Designing a minibinder against tellurite resistance protein TerB

The target, TerB or one domain of it: MEQRLTDEERLTLKTGAFGAVFLVSNAEPGMFAMIKESVAASGALNDASGVVKEALTSGPLPQLPRDSALEVESVVLPALARAVDILRAKSPGDLAVYRQVVLAAADRVAEAHRGVVPAEAAVIERIRGALAEPA

The starting binder, 64 residues long: AKEEKEEEIFEAILEFFGIDPGSIEYYAFRFFFMQYLDREDFSGMSREELRRFARRELRRFLRQ

Computed backbone of the complex, before any changes:
Amino acid sequence: MEQRLTDEERLTLKTGAFGAVFLVSNAEPGMFAMIKESVAASGALNDASGVVKEALTSGPLPQLPRDSALEVESVVLPALARAVDILRAKSPGDLAVYRQVVLAAADRVAEAHRGVVPAEAAVIERIRGALAEPA
Amino acid sequence: AKEEKEEEIFEAILEFFGIDPGSIEYYAFRFFFMQYLDREDFSGMSREELRRFARRELRRFLRQ
């Protein structure tokens, strides 16, 4: 049985999904980089459906910490794990979709940087780990 | 004032790309734009300078 997510739960899904892509983009400054990241991310996130799509297309957006990449990661990785728990409990059929679109979006942003560099690959593996954590 | 300038830049981006409210593109662009503004310093720029800056960056994006 599918259950409606709360505003806080939708914010958690957004923090995980958009935050993961932001982590991979990793401090590339400038509007040009922001546009590239947005285009790459939206291409993959458009595969979202159901509860995941609703969460990504409604309600408020999170503001990530500005102090450091480590602080951003400390917010994003737990949000990914919480998002998995939320979906497992309330809409388990959407869990695979969430994992798929998040990882695909991260991959597309990394590829936009003229191929994947080792630092980005390490971040993507941490994202993959957070998405795989059991409830 | 600052929020108004930021919104003007964002609306220019939406218009340039033909992005509809409620689309995933809208939310992705809005999210990254929020993070971009938090990390960039626009102090001292007039509204017209911000619009010119946004148009210049969009043209640069298209040339790649």

The site is a mostly helical face of TerB. It includes the target's F18, V21 and F22, a stretch from M31 to N46 that is rich in nonpolar side chains, and a loop carrying L61, P62, L64 and R66. The binder lays its second helix across this face, while its first and third helices reach the area around the target's M31 and I35. All structures and binding effects here are computed predictions, and none has been measured.

Each design makes replacements in the current lead, meaning the best binder so far, which at first is the starting sequence.

With E57W, predicted binding to the target gets worse. The glutamate, on the binder's third helix, rests against the target's M31. With tryptophan there, no reliable bound structure emerges, so the idea that the big ring crowds this spot is only a guess.

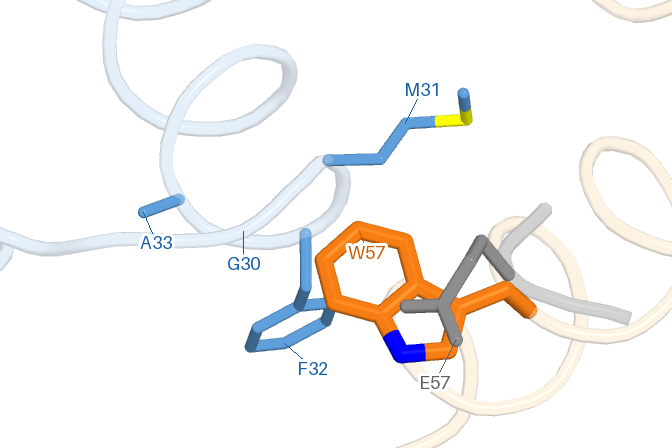
E57W near the target's M31 and F32, with the variant laid onto the earlier design's pose, the old side chain in gray, the new one in orange and target residues in blue. The close-ups each come from a single predicted structure, whose polar contacts are dashed; the discussion ignores those that don't recur across predictions.

The F32N variant is predicted to perform worse than the current lead. The binder's F32, midway along the second helix, contacts the target's V21, F22, M34, E37 and S38. The variant's placement is uncertain, but a short polar amide seems a poor match for such greasy neighbors.

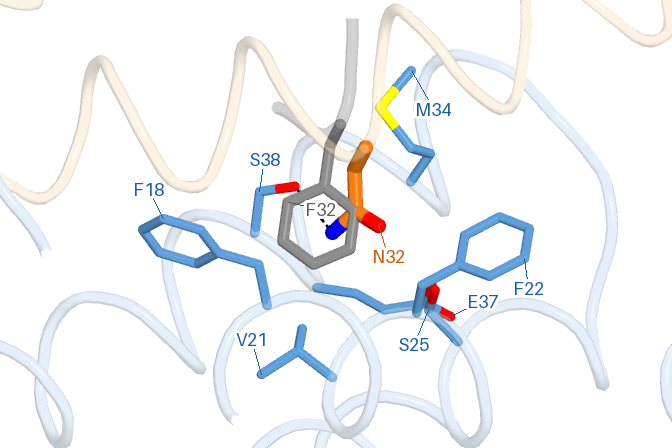
F32N among the target's V21, F22, M34, E37 and S38.

Once F32G is made, the modelled interaction is undermined, again without a trustworthy pose. Glycine leaves no side chain to cover the target's V21 and F22, and it tends to destabilize helices. Either effect could contribute.

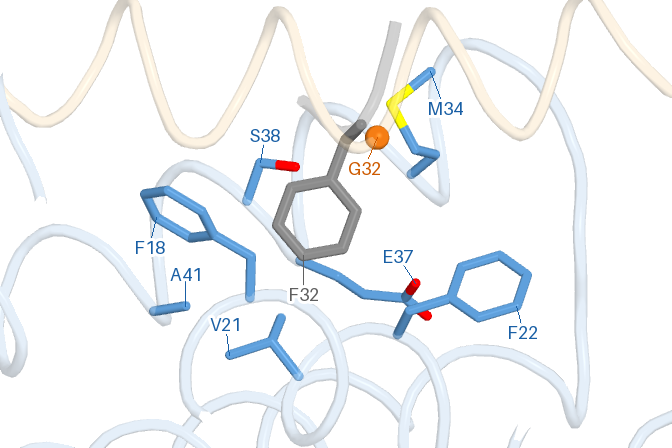
F32G with the target's V21, F22, M34 and S38.

When it comes to A28V+F61Y, predicted binding gets better. On the second helix, alanine only grazes the target's F18, S38 and S42, whereas valine settles against them. On the third, tyrosine keeps the phenylalanine's contacts with the target's F32, I35, K36 and V39. Elsewhere, the binder's F17 now reaches the target's V39, though the binder's Q35 gives up hydrogen bonds to the target's loop. Filling a small gap with valine is a plausible explanation, but the replacements arrive together and neither can take the credit. Both are carried forward.

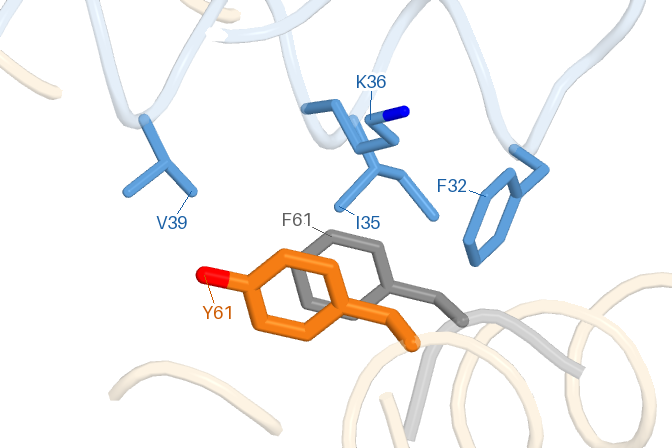
F61Y beside the target's F32, I35, K36 and V39.

The F29H+F32M variant is expected to perform on par with the current lead. Both positions lie on the second helix. Histidine keeps the old ring's contacts with the target's S38 and V39, while methionine holds on to the target's V21, picks up M34 and lets go of F22, E37 and S38. A tie could mean two harmless changes or two that cancel, and the lead stays as it is.

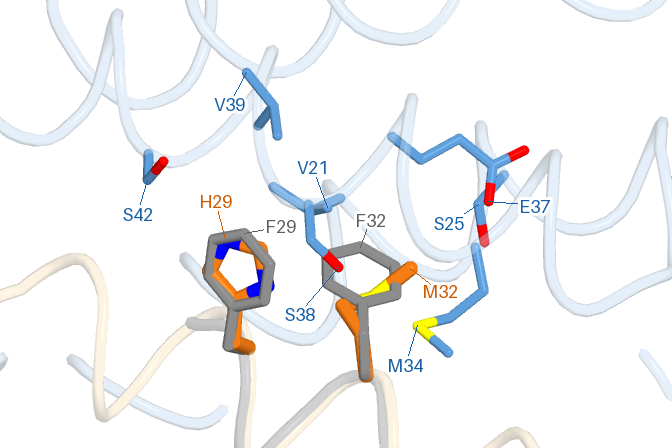
F29H+F32M with the target's V21, M34, S38 and V39.

Once F17V is made, the predicted interaction is badly undermined. The phenylalanine reaches from the binder's first helix to the target's I35 and V39, while valine makes no lasting contact with the target. It is just as nonpolar, so the likely problem is that it is too short to span the gap.

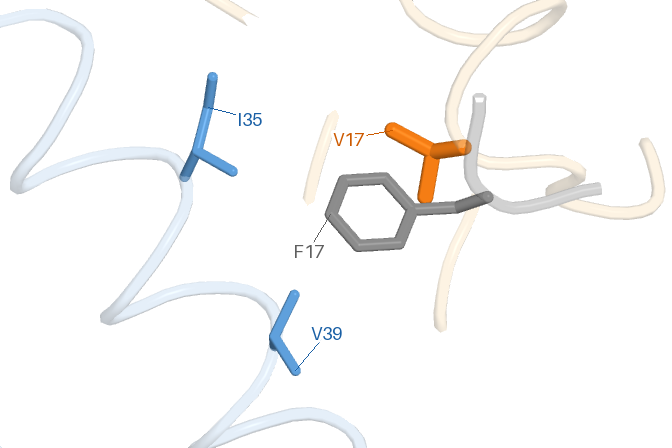
F17V opposite the target's I35 and V39.

With V28W, computed binding gets worse. Valine sits against the target's F18, S38 and S42. Tryptophan trades S38 for the target's A41, L45 and A105, and forms a hydrogen bond to the backbone of L56. Meanwhile, the binder's E25 loses its hydrogen bond to the target's N46, and the binder's Y27 loses one to the backbone of the target's T57. The large ring appears to win its contacts by disturbing its neighbors.

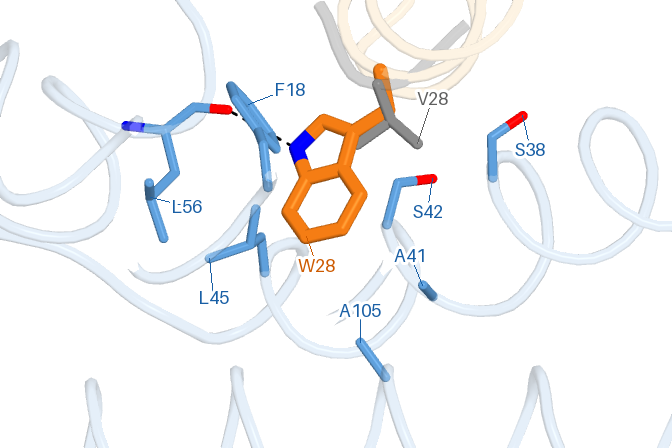
V28W among the target's F18, A41, S42, L45, L56 and A105.

The F32M variant is predicted to perform far better than the current lead. Phenylalanine touches the target's V21, F22, E37 and S38, and methionine keeps only V21, so the contacts do not explain the gain. Perhaps a flexible nonpolar chain fits more comfortably than a rigid ring, while supplying the greasy surface that asparagine and glycine lack. The result also suggests that F29H cancelled this benefit in the earlier pairing. F32M joins the lead.

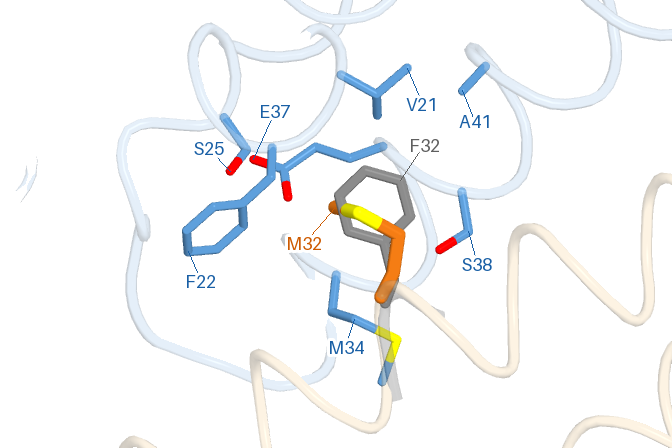
F32M with the target's V21, F22, E37 and S38.

Once Y27Q+E57G is made, the modelled interaction is sharply weakened. The tyrosine, early in the second helix, lies against the target's F18, T57, S58 and L61, and glutamine retains only F18 and T57. Glycine at binder position 57 gives up the glutamate's contact with the target's M31 and its hydrogen bond to the backbone of the target's F32. With losses in two places, this design cannot show which matters more.

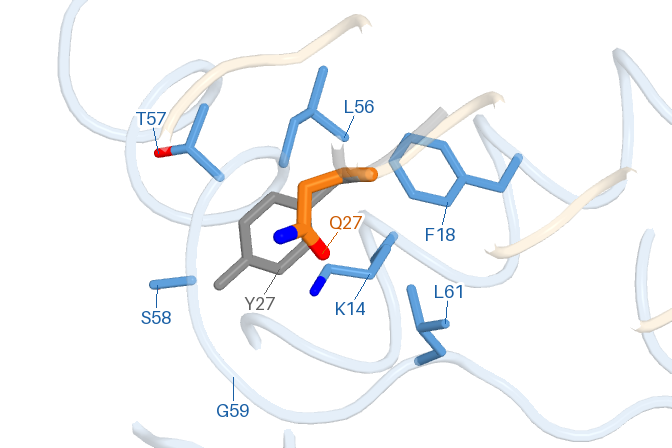
Y27Q near the target's F18, T57, S58 and L61.

When it comes to D38A+E57G, predicted binding gets much worse. Alanine, late in the second helix, still touches the target's R66 but lacks the aspartate's negative charge to complement it. Glycine again loses the target's M31 and the backbone hydrogen bond, and only brushes the target's F32. Either replacement could be responsible.

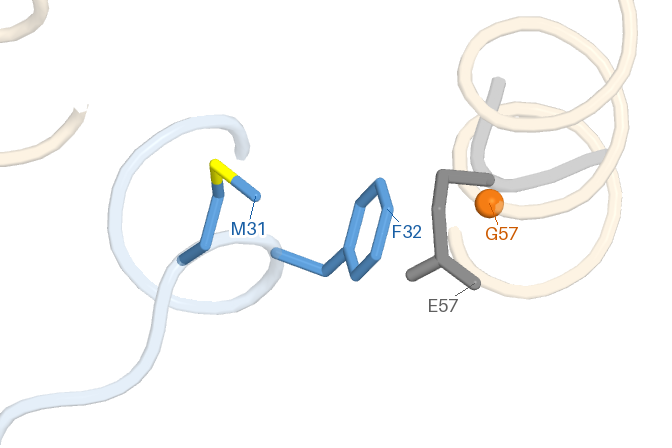
E57G beside the target's M31 and F32.

The Y27Q variant is expected to perform far worse than the current lead. Glutamine finds a hydrogen bond to the target's K14 but again loses S58 and L61, and the binder's F17 comes away from the target's I35 and V39. This replacement is enough for a large drop without E57G. The broad aromatic face of tyrosine probably seats the helix in a way that a slim polar chain cannot.

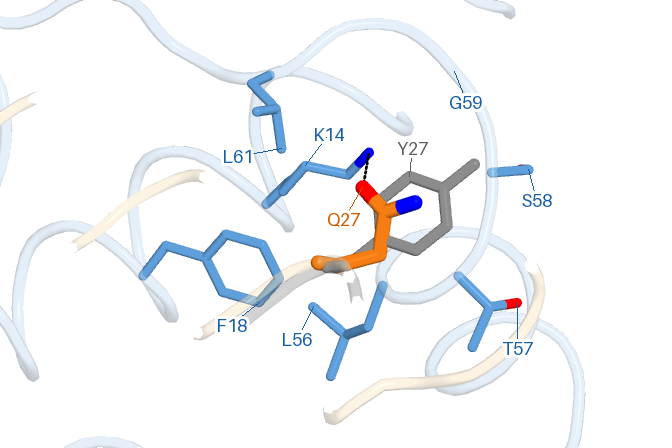
Y27Q with the target's K14, F18, T57, S58 and L61.

Once E25D+E57I is made, the computed interaction is severely undermined. Aspartate, on the second helix, keeps the glutamate's contact with the target's S42 and its hydrogen bond to N46. Isoleucine touches the target's M31 and F32 but cannot form a side-chain hydrogen bond to the backbone there, and the binder's Q64 slips off the target's F32. These modest shifts hardly account for so large a loss, and the blame cannot be divided.

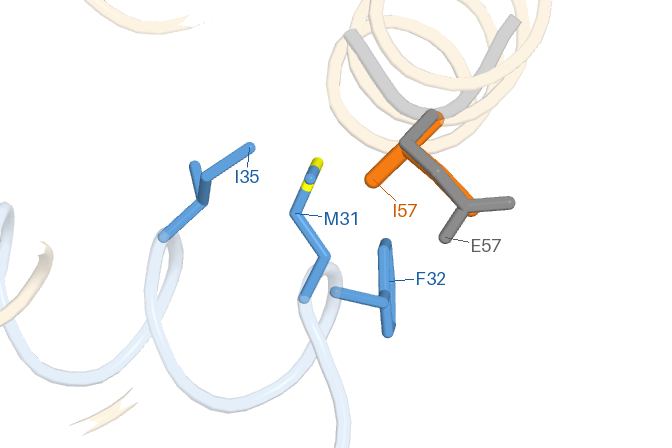
E57I against the target's M31, F32 and I35.

With F29L, predicted binding gets much worse. Phenylalanine covers the target's S38 and V39, while leucine reaches only S38. The binder's Y61 also loses the target's V39, and the binder's V28 loses the target's S42. Nonpolar character alone seems insufficient here, and the size and flat shape of the ring may help hold the surrounding contacts together.

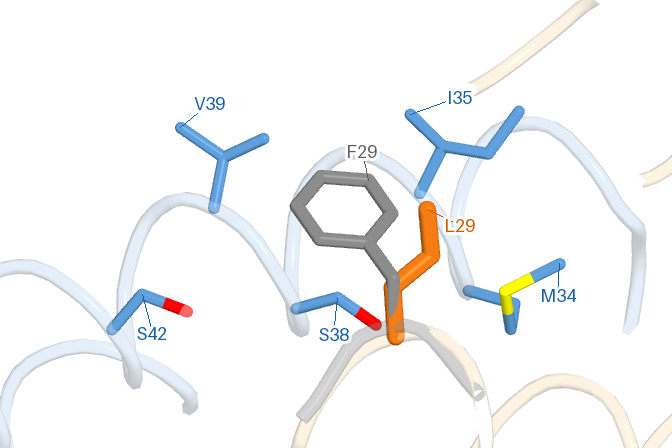
F29L beside the target's S38, V39 and S42.

The L58I variant is predicted to perform worse than the current lead. Leucine, on the third helix, presses against the target's I35, which isoleucine scarcely reaches. The two have the same atoms, but isoleucine branches closer to the backbone, which probably puts its bulk in a less useful place.

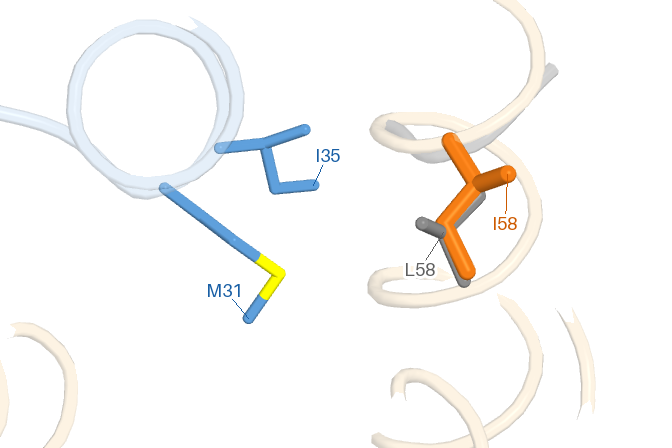
L58I near the target's M31 and I35.

Once Y36R+A54Y is made, the modelled interaction is greatly weakened. The tyrosine at position 36 of the binder's second helix lies on the target's G30, M31 and M34. Arginine keeps only M34, adding a salt bridge to the target's E37 and a hydrogen bond to the backbone of E28. On the third helix, alanine touches the target's M31, but its tyrosine replacement finds no stable partner on the target. Both positions thus lose M31, and the new polar bonds apparently do not compensate, though neither replacement is tested alone.

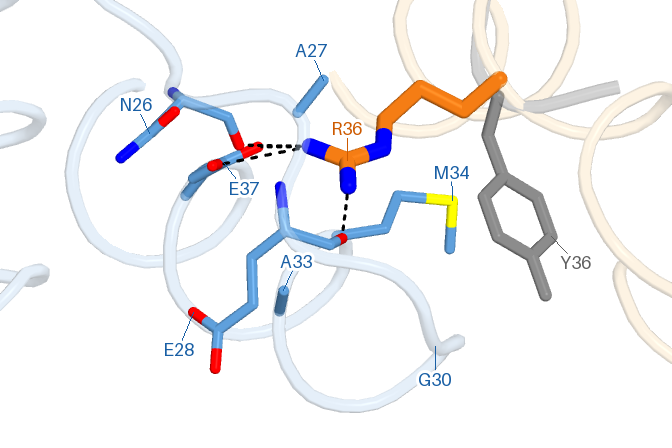
Y36R with the target's E28, G30, M34 and E37.

When it comes to E25A+M32N, computed binding gets worse. Alanine loses the hydrogen bond to the target's N46 and hardly touches S42. Asparagine exchanges methionine's contact with the target's V21 for a hydrogen bond to S38. That fits the earlier result for asparagine at this position, although E25A may share the responsibility.

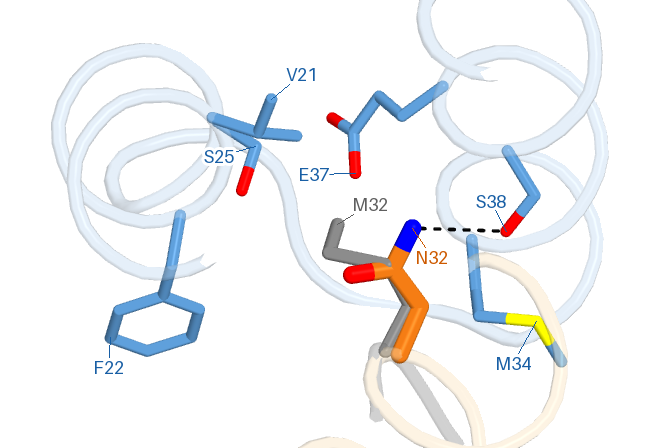
M32N among the target's V21, F22 and S38.

The Y36L variant is predicted to perform better than the current lead. Leucine covers the same target residues as tyrosine, G30, M31 and M34. Around it, the binder's M32 gains the target's F22, and the binder's R39 and E40 form hydrogen bonds to the target's backbone at P65 and G30, respectively. The binder's Y61 does lose the target's F32. A smaller nonpolar side chain may let this end of the helix settle more snugly. Y36L is carried forward.

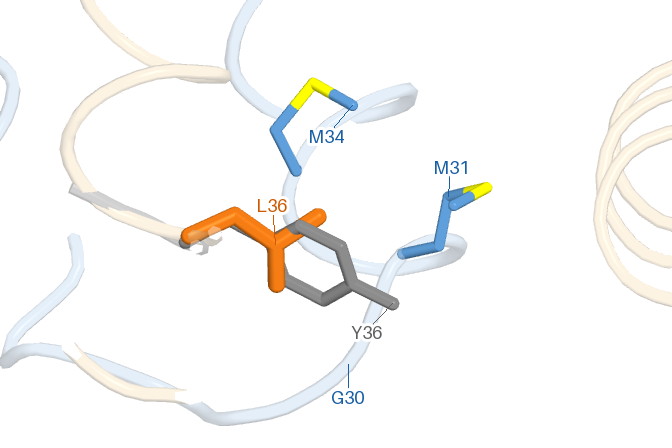
Y36L against the target's G30, M31 and M34.

Once E57G is made, the predicted interaction is undermined. Glutamate rests on the target's M31, while glycine only skims M31, F32 and I35. Lost packing and a less stable helix are both plausible causes. The drop is milder than with D38A+E57G, hinting that D38A has a cost of its own, though the two designs start from different leads.

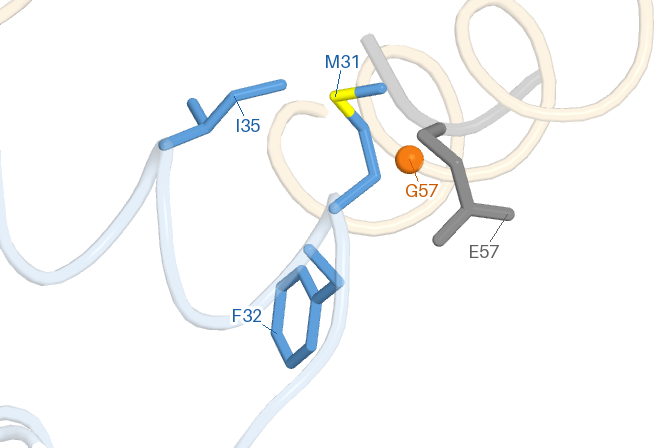
E57G facing the target's M31, F32 and I35.

With F29H, predicted binding gets much worse. Histidine still touches the target's S38 and V39, so the contacts alone say little about why. Like leucine, it is smaller than phenylalanine, and it is also more polar. Together these variants suggest a need for a full-sized nonpolar ring, and support the idea that F29H masked the benefit of F32M.

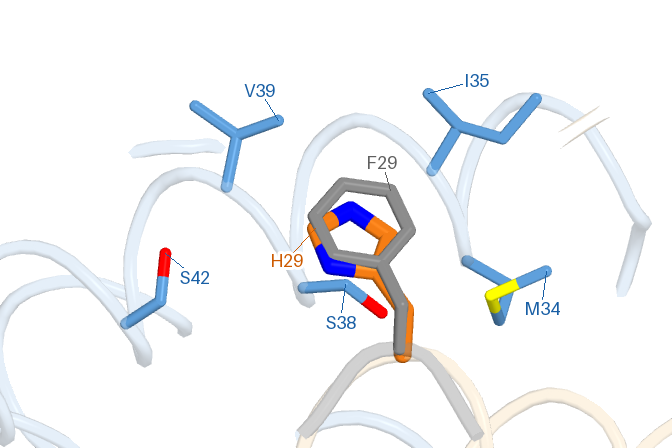
F29H beside the target's I35, S38 and V39.

The best design overall carries A28V+F32M+Y36L+F61Y. It is predicted to bind far better than the starting binder, and its interface is modelled with confidence.

Its sequence: AKEEKEEEIFEAILEFFGIDPGSIEYYVFRFMFMQLLDREDFSGMSREELRRFARRELRRYLRQ

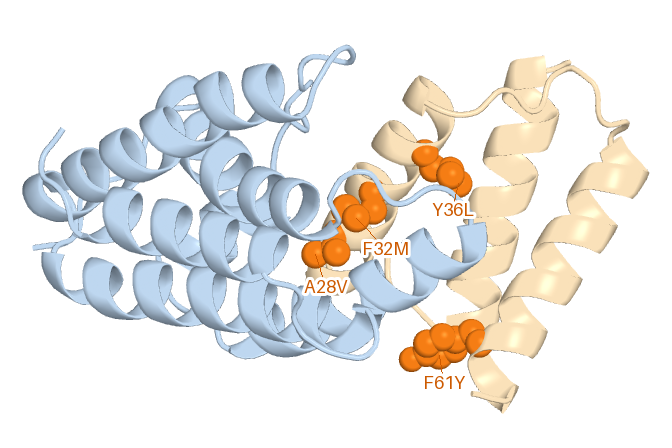
The whole final complex, with the target in pale blue, the binder in pale orange and the side chains that differ from the start as orange spheres.

Against this face of TerB, the predictions favor nonpolar side chains of closely matched size, mostly along the binder's second helix. They favor aromatic rings at binder positions 17, 27 and 29: phenylalanine reaching the target's I35 and V39, tyrosine spanning its F18, T57 and L61, and phenylalanine over its S38 and V39. At binder positions 32 and 36 they prefer leaner side chains, with methionine by the target's V21 and F22 and leucine over its M31 and M34. Valine at 28 and tyrosine at 61 are favored as a pair.

On the third helix, the predictions favor keeping the binder's L58 against the target's I35 and the binder's E57 against the target's M31. The binder's E25 and D38 offer polar partners to the target's N46 and R66, though their individual worth is untested. The changes to avoid are tryptophan at binder positions 28 and 57, glycine at 32 and 57, smaller side chains at 17, 27 and 29, and giving up nonpolar packing for a new hydrogen bond or salt bridge.